Nanobody variants against a HigA family addiction module antidote protein

The target was a HigA family addiction module antidote protein from Pseudomonadota.

Target sequence: MVTTAWHQLSATQGTPPGVPPRAPWHPGHFLNRNYLAPMGLSQTNAARLLGVSRRRLHELVRGQRSMTPDTAIRCALVFRSDATFWLALQAAWDNFQAWKLLRSRPGHAPGIR

Starting nanobody, numbered sequentially along the chain: AVQLQASGGGFVQPGGSLRLSCAASGFTSGPIASGWFRQAPGKEREFVSYIFVRVDFTYYADSVKGRFTISRDNSKNTVYLQMNSLRAEDTATYYCAKYYYTDSRDRPTPTKYWGQGTQVTVSS

Folding the sequences together gives this model.
Amino acid sequence: MVTTAWHQLSATQGTPPGVPPRAPWHPGHFLNRNYLAPMGLSQTNAARLLGVSRRRLHELVRGQRSMTPDTAIRCALVFRSDATFWLALQAAWDNFQAWKLLRSRPGHAPGIR
Amino acid sequence: AVQLQASGGGFVQPGGSLRLSCAASGFTSGPIASGWFRQAPGKEREFVSYIFVRVDFTYYADSVKGRFTISRDNSKNTVYLQMNSLRAEDTATYYCAKYYYTDSRDRPTPTKYWGQGTQVTVSS
């Protein structure tokens, strides 16, 4: 019963409130495209600027690492942006990925996430 | 109206010094960062130096590192570029730029403002 109801709810529901209808930008991609690249900041200099390792910044910019509260605060301090803005981007990304996984079912192309 | 006023250019012998300044007016908040760029005749505009306001961070193009020093006076909204050991290759129009945060609900991004250029000529 519970398993069947969950599958039917997931399969018949439209996109829940708080989930973007289309794939959102990963916050790291947003940071790079709208902040780092336009300001001419290399990943090396951006890492120094934010006080994080080059690897941490590289993984973030490639969408391979989450925008954590620590990184969001660092961005807010440096760029005068709202730290909650960065966390909202991460939440939108996470919600989209989770919804995409929940919609993966037998009969859909396996491996699409 | 927002304005950036760059000044301090001039003629100087190789090995000499100049101090550029860039004052801002009309802005309601402080900048994210201020920077200097330069453009020699027939070349693209190139980065020289940045200074950030809310963190202790400066950085320089390799070609000027050790010779140029960027600094700021927050009380006057002014950024300076001290240029020492000047070389003929430093001859260019120097532009200041300041980045301000623009709060757009969909795409909050920095907005860049440019000042008028000031000419620096290094010649024997």

Each effect reflects how a model rated a predicted interface, so structures and outcomes alike were computed, not measured.

Step 1. Changing R to D at position 107, in CDR3, was predicted to diminish binding severely. The arginine had only grazed target W25, F30 and N34, yet the aspartate variant could not be placed with confidence. Such light contacts hardly explained the loss, though the charge reversal may have disturbed the loop.

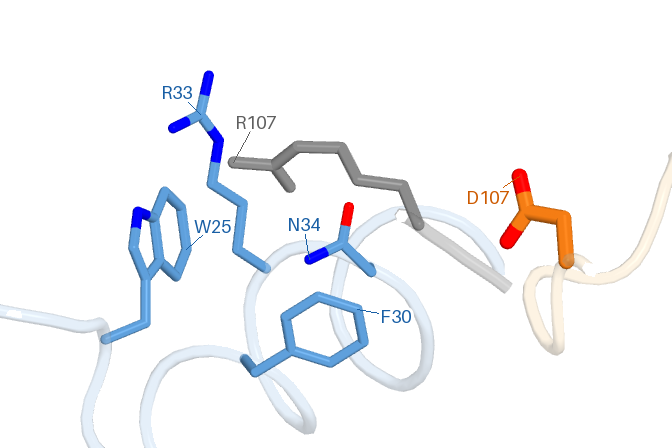
R to D at position 107, overlaid on the earlier pose, with the old side chain gray, the new one orange, and target W25, F30, R33 and N34 blue. Here and below, any dashes link polar atoms that lie close in one sampled model; the text goes by what most predictions agree on, which may be fewer bonds.

Step 2. With A to H at position 33, in CDR1, predicted affinity fell. The alanine had just reached target M39, and the histidine variant had no reliable binding geometry. There may have been too little room for a ring in place of a methyl group.

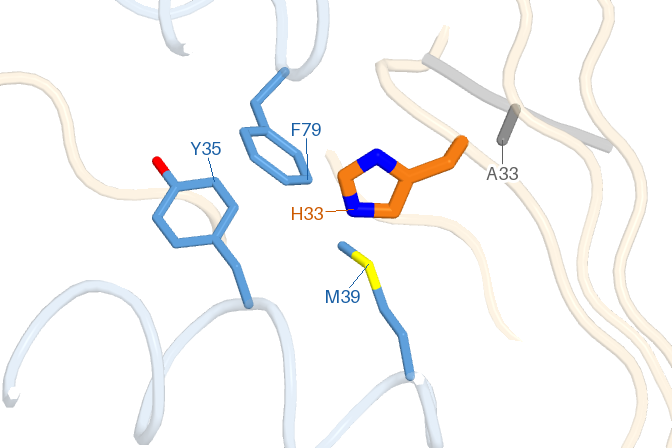
A to H at position 33, with target Y35, M39 and F79.

Step 3. The CDR2 edit F to H at position 57 came out far behind in the prediction. The phenylalanine had rested against target R48 and L49, whereas with histidine the complex was uncertain. A smaller, more polar ring was probably a poor partner for the leucine and the aliphatic stem of the arginine.

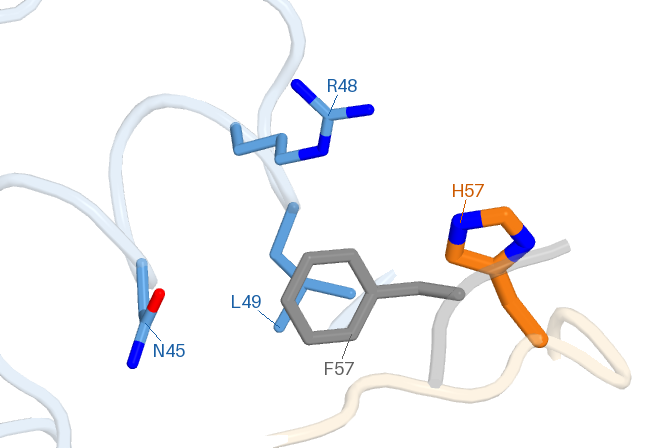
F to H at position 57, with target N45, R48 and L49.

Step 4. Editing Y to K at position 101, in CDR3, was predicted to boost binding, and this variant became the parent sequence. The tyrosine had lain against target R80 and S81. Lysine kept only the R80 contact, and binder P31 lost its backbone hydrogen bond to that arginine. These losses did not explain the gain, particularly with two positive side chains now adjacent.

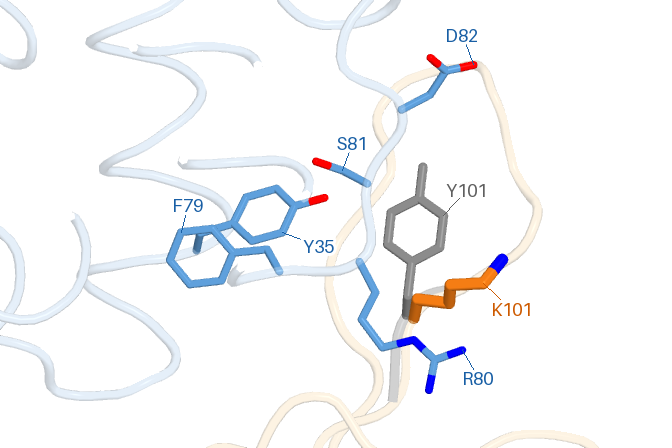
Y to K at position 101, with target Y35, F79, R80, S81 and D82.

Step 5. Predicted affinity held roughly level after Y to R at position 59, in CDR2, so the parent sequence stayed. The tyrosine had contacted target L41 and N45; arginine kept N45 and hydrogen-bonded to the backbone of target G40. Binder F52 also reached target F79, while binder G30 lost its backbone bond to target R80. The gains and losses may have cancelled.

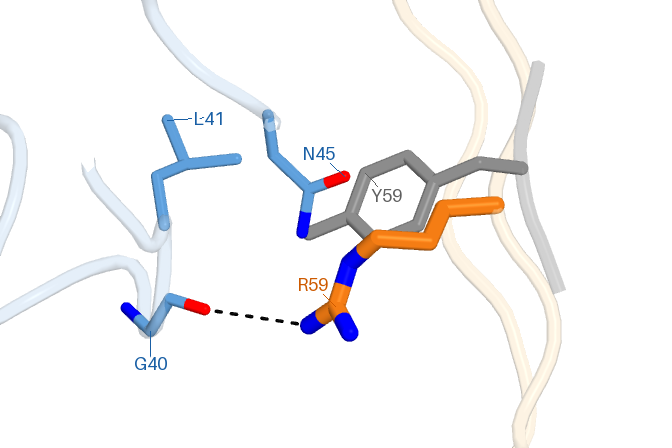
Y to R at position 59, with target G40, L41 and N45.

Step 6. In CDR3, T to S at position 109 made little difference to predicted binding and was not retained. In the parent sequence, threonine both touched and hydrogen-bonded to target N34, and serine preserved only the touch. Target R80 also lost its bond to the backbone of binder G30 and its contact with binder K101. Apparently these interactions counted for little here.

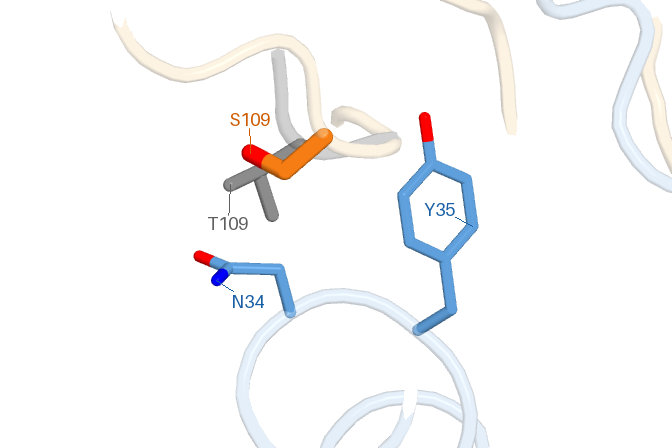
T to S at position 109, with target N34 and Y35.

Step 7. The modelled interface deteriorated sharply with Y to R at position 99, in CDR3. The tyrosine had sat against target M39, and the arginine variant had no convincing placement. Methionine pairs well with aromatic rings, and a flexible, charged side chain was probably a poor substitute.

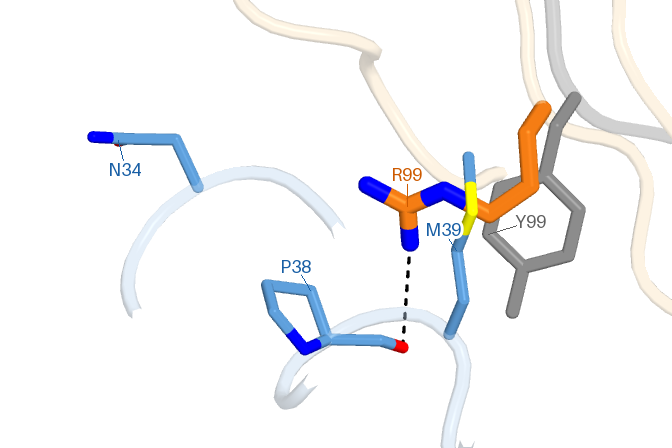
Y to R at position 99, with target N34, P38 and M39.

Step 8. A variant with P to N at position 110, also in CDR3, was predicted to bind worse. Proline's contact with target Y35 gave way to a hydrogen bond from asparagine to the backbone of target N34, and binder K101 gained one to the backbone of target R80. The new bonds seemingly could not replace the ring packing, or perhaps the stiffness that proline lent the loop.

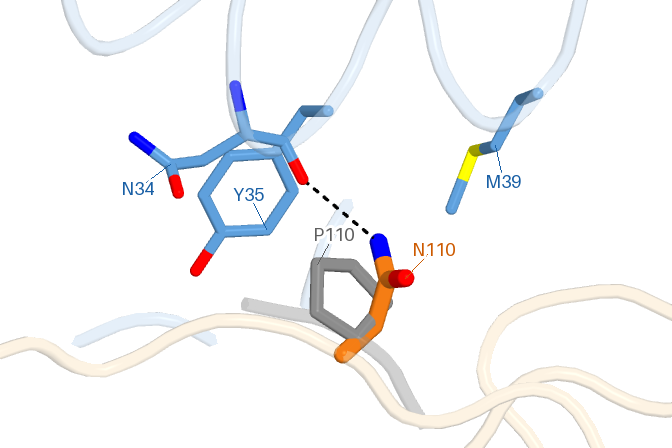
P to N at position 110, with target N34, Y35 and M39.

Step 9. Shortening I to V at position 32, in CDR1, was predicted to diminish binding. Both side chains met target F79 and R80, so no partner was lost. Valine, a carbon smaller, presumably filled the space against them less completely.

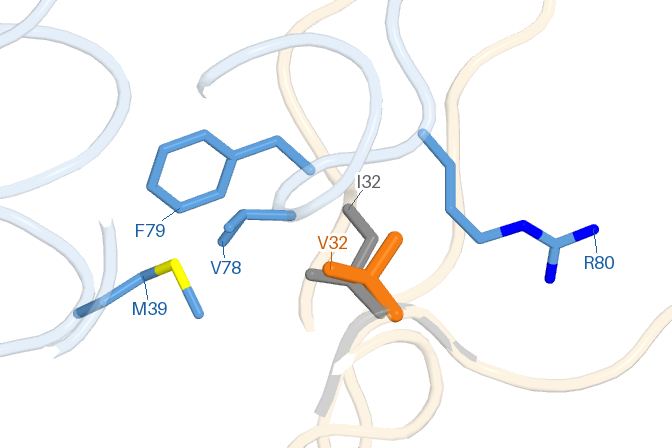
I to V at position 32, with target M39, V78, F79 and R80.

Step 10. The charge reversal R to E at position 54, in CDR2, came out behind in the prediction. The arginine had leaned on target R80 despite their like charges, and glutamate kept that contact while adding a salt bridge. The contacts therefore did not account for the result, since the pairing that looked better electrostatically fared worse.

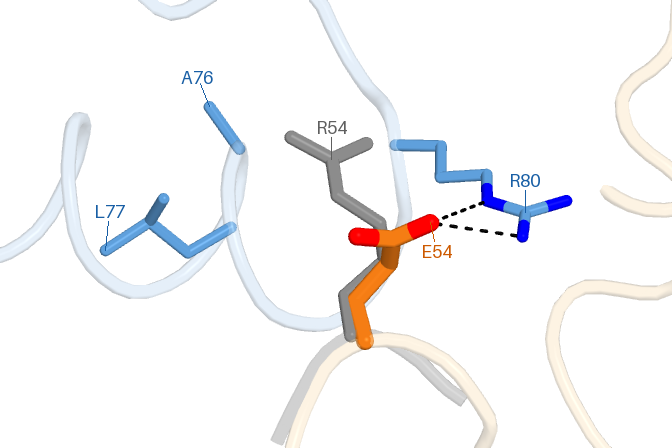
R to E at position 54, with target A76, L77 and R80.

Step 11. Changing Y to F at position 59 left predicted affinity about where it was, and the parent sequence kept its tyrosine. Without the hydroxyl, the ring stayed on target N45 and exchanged target L41 for L49. Trading one leucine contact for another was plausibly an even exchange.

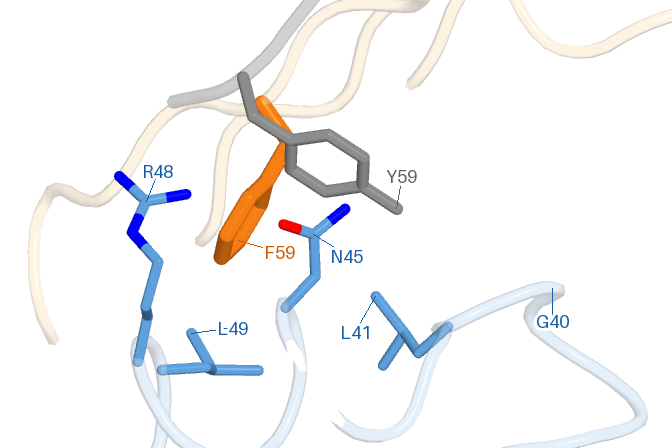
Y to F at position 59, with target G40, L41, N45, R48 and L49.

Step 12. Predicted affinity fell steeply on changing F to G at position 52, in CDR2. The phenylalanine had nestled among target M39, L41, L49 and V78, and without it no dependable arrangement of the complex emerged. Removing the ring probably emptied the middle of a hydrophobic cluster.

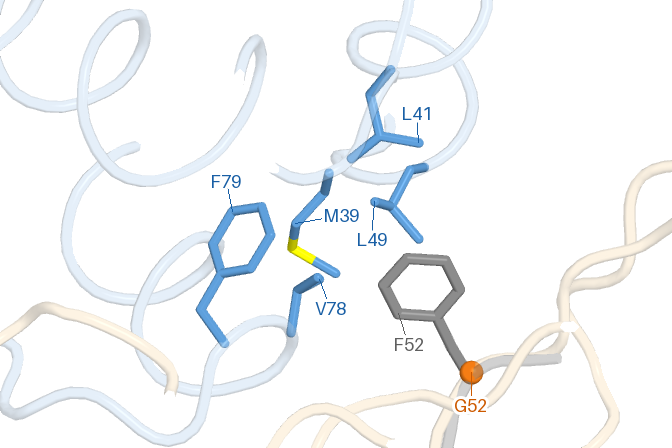
F to G at position 52, overlaid on the earlier pose, with target M39, L41, L49, V78 and F79.

Step 13. The edit Y to H at position 59 came out about even in the prediction and was not carried forward. Histidine gave up the tyrosine's contact with target L41 but stayed against target N45 and hydrogen-bonded to it, while binder G30 lost its backbone bond to target R80. Every residue tried here reached N45, which may explain the position's tolerance.

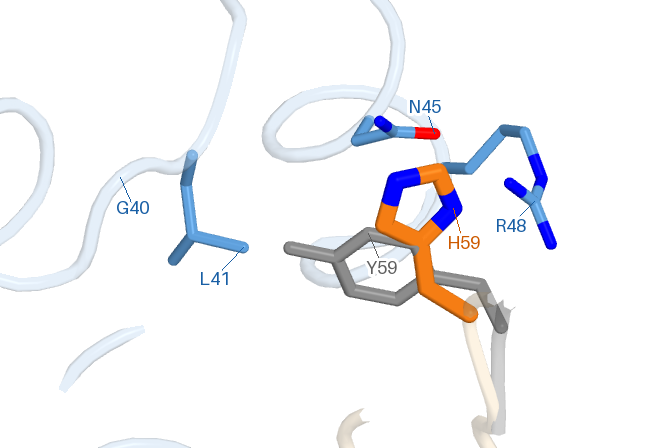
Y to H at position 59, with target G40, L41, N45 and R48.

Step 14. With P to E at position 31, in CDR1, predicted affinity rose, and the edit joined the parent sequence. Proline had only skimmed target R80, whereas glutamate made a backbone hydrogen bond to it as binder G30 lost its own. No salt bridge appeared. A freer backbone may have settled better against the arginine, perhaps helped by the nearby negative charge.

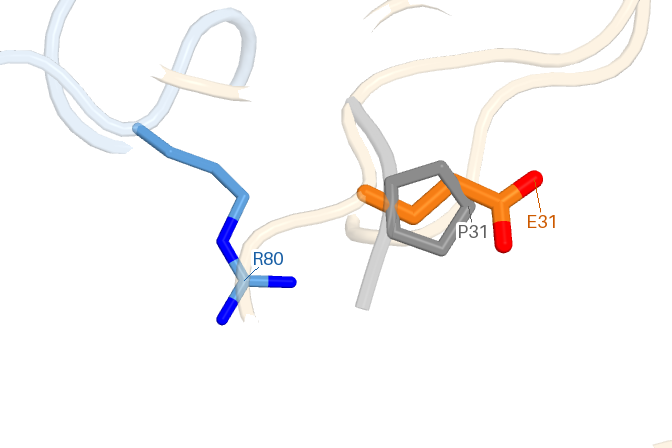
P to E at position 31, with target R80.

Step 15. Next door in CDR1, G to Y at position 30 made the modelled interface deteriorate. Like glycine, tyrosine scarcely met target R80. Binder F57 gained a contact with target N45, but binder V55 left target V78 and binder T109 lost its hydrogen bond to target N34. The ring may have shifted the fit while contributing little itself.

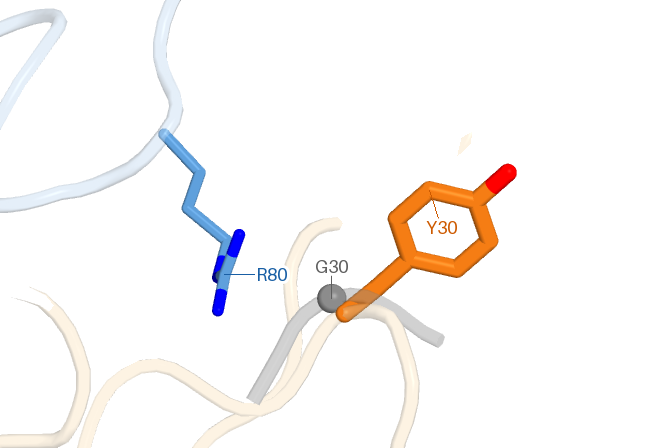
G to Y at position 30, with target R80.

Step 16. A variant with R to S at position 54 was predicted to bind about as well as the parent sequence, which stayed unchanged. Serine only brushed target L77 and R80, so both the arginine's packing on R80 and the close like charges were gone. Together with step 10, this suggested that the position needed no positive charge but was ill suited to glutamate.

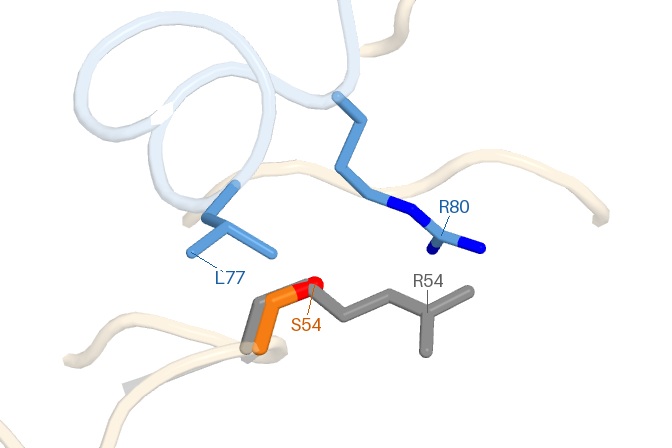
R to S at position 54, with target L77 and R80.

Step 17. The modelled interface improved with T to G at position 109, giving a new parent sequence. Threonine's hydrogen bond and packing with target N34 disappeared, leaving glycine at the fringe of target N34 and Y35. Binder P108 moved from target F85 to N34, and binder P110 picked up target M39. Since serine had been neutral, glycine's extra backbone freedom may have let the flanking prolines seat better.

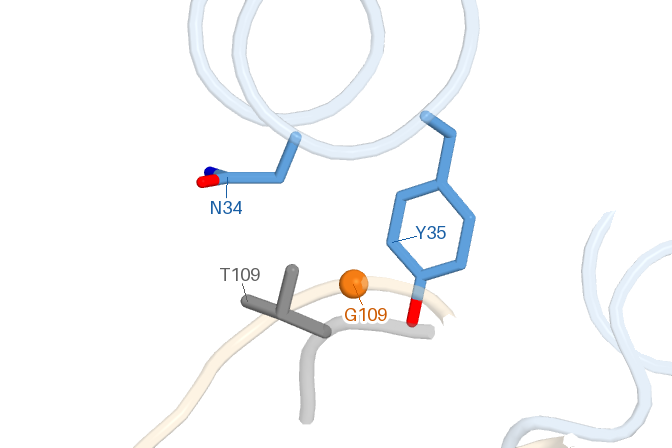
T to G at position 109, with target N34 and Y35.

Step 18. Changing Y to W at position 50, in CDR2, was predicted to diminish binding. Tryptophan, like tyrosine, lay against target M39 and hydrogen-bonded to its backbone, but it lost the contact with target L41. Binder Y99 gained a hydrogen bond to the backbone of target P38. The larger ring may nonetheless have crowded this part of the interface.

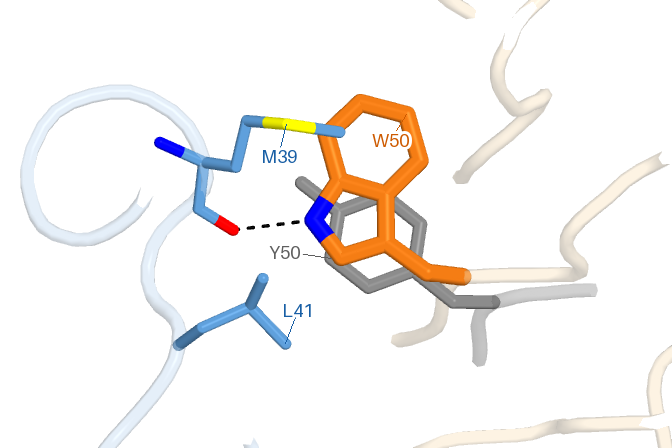
Y to W at position 50, with target M39 and L41.

Step 19. The edit Y to S at position 50 came out ahead in the prediction and was kept. Serine hardly reached target M39, giving up the tyrosine's hydrogen bond and its packing on target M39 and L41. However, binder framework residue F47 now settled on target M39 and G40, and binder F52 extended to target F79. Given the tryptophan result, less bulk here probably let the neighbouring rings approach more closely.

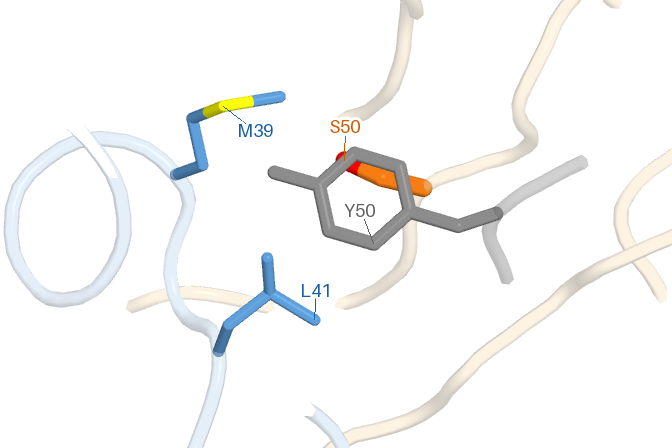
Y to S at position 50, with target M39 and L41.

The best design combined Y to K at position 101, P to E at position 31, T to G at position 109 and Y to S at position 50. It was predicted to bind far better than the starting nanobody, and its interface was modelled with confidence.

Final sequence: AVQLQASGGGFVQPGGSLRLSCAASGFTSGEIASGWFRQAPGKEREFVSSIFVRVDFTYYADSVKGRFTISRDNSKNTVYLQMNSLRAEDTATYYCAKYYKTDSRDRPGPTKYWGQGTQVTVSS

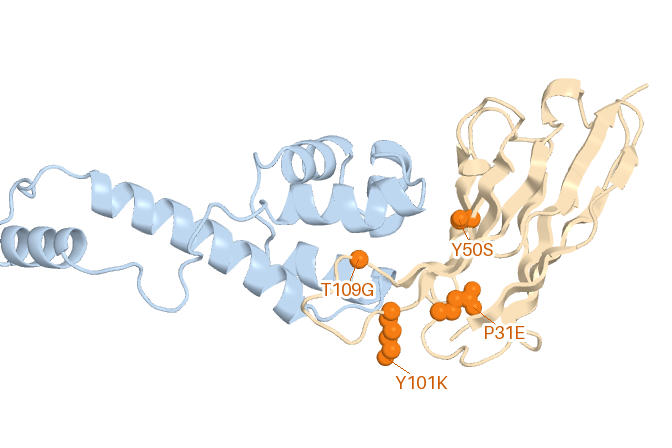
The whole final complex, with the target pale blue, the binder pale orange, and side chains that differ from the start as orange spheres.

Above all, the predictions favored aromatic side chains against the target's hydrophobic helical surface. Binder F52 covered target M39, L41, L49, V78 and F79, binder F57 lay on target N45, R48 and L49, and binder Y99 met target M39. Replacing these rings with glycine, histidine and arginine, respectively, carried large predicted costs. Binder I32 against target F79 and R80, and binder P110 against target Y35, were also worth preserving.

Around that core, the predictions favored a binder with small residues at positions 33 and 50, glycine at 30 and 109, glutamate at 31 and lysine at 101. Position 59 accepted several sizeable side chains, and position 54 took arginine or serine. The final model also joined binder R105 to target D82 by a salt bridge and binder K112 to the backbone of target P38 by a hydrogen bond, though neither position was edited.

The predictions disfavored added bulk at binder positions 30, 33 and 50, aspartate at 107 and glutamate at 54. An extra hydrogen bond or salt bridge was no assurance of better predicted binding, and well-seated nonpolar packing appeared to matter more.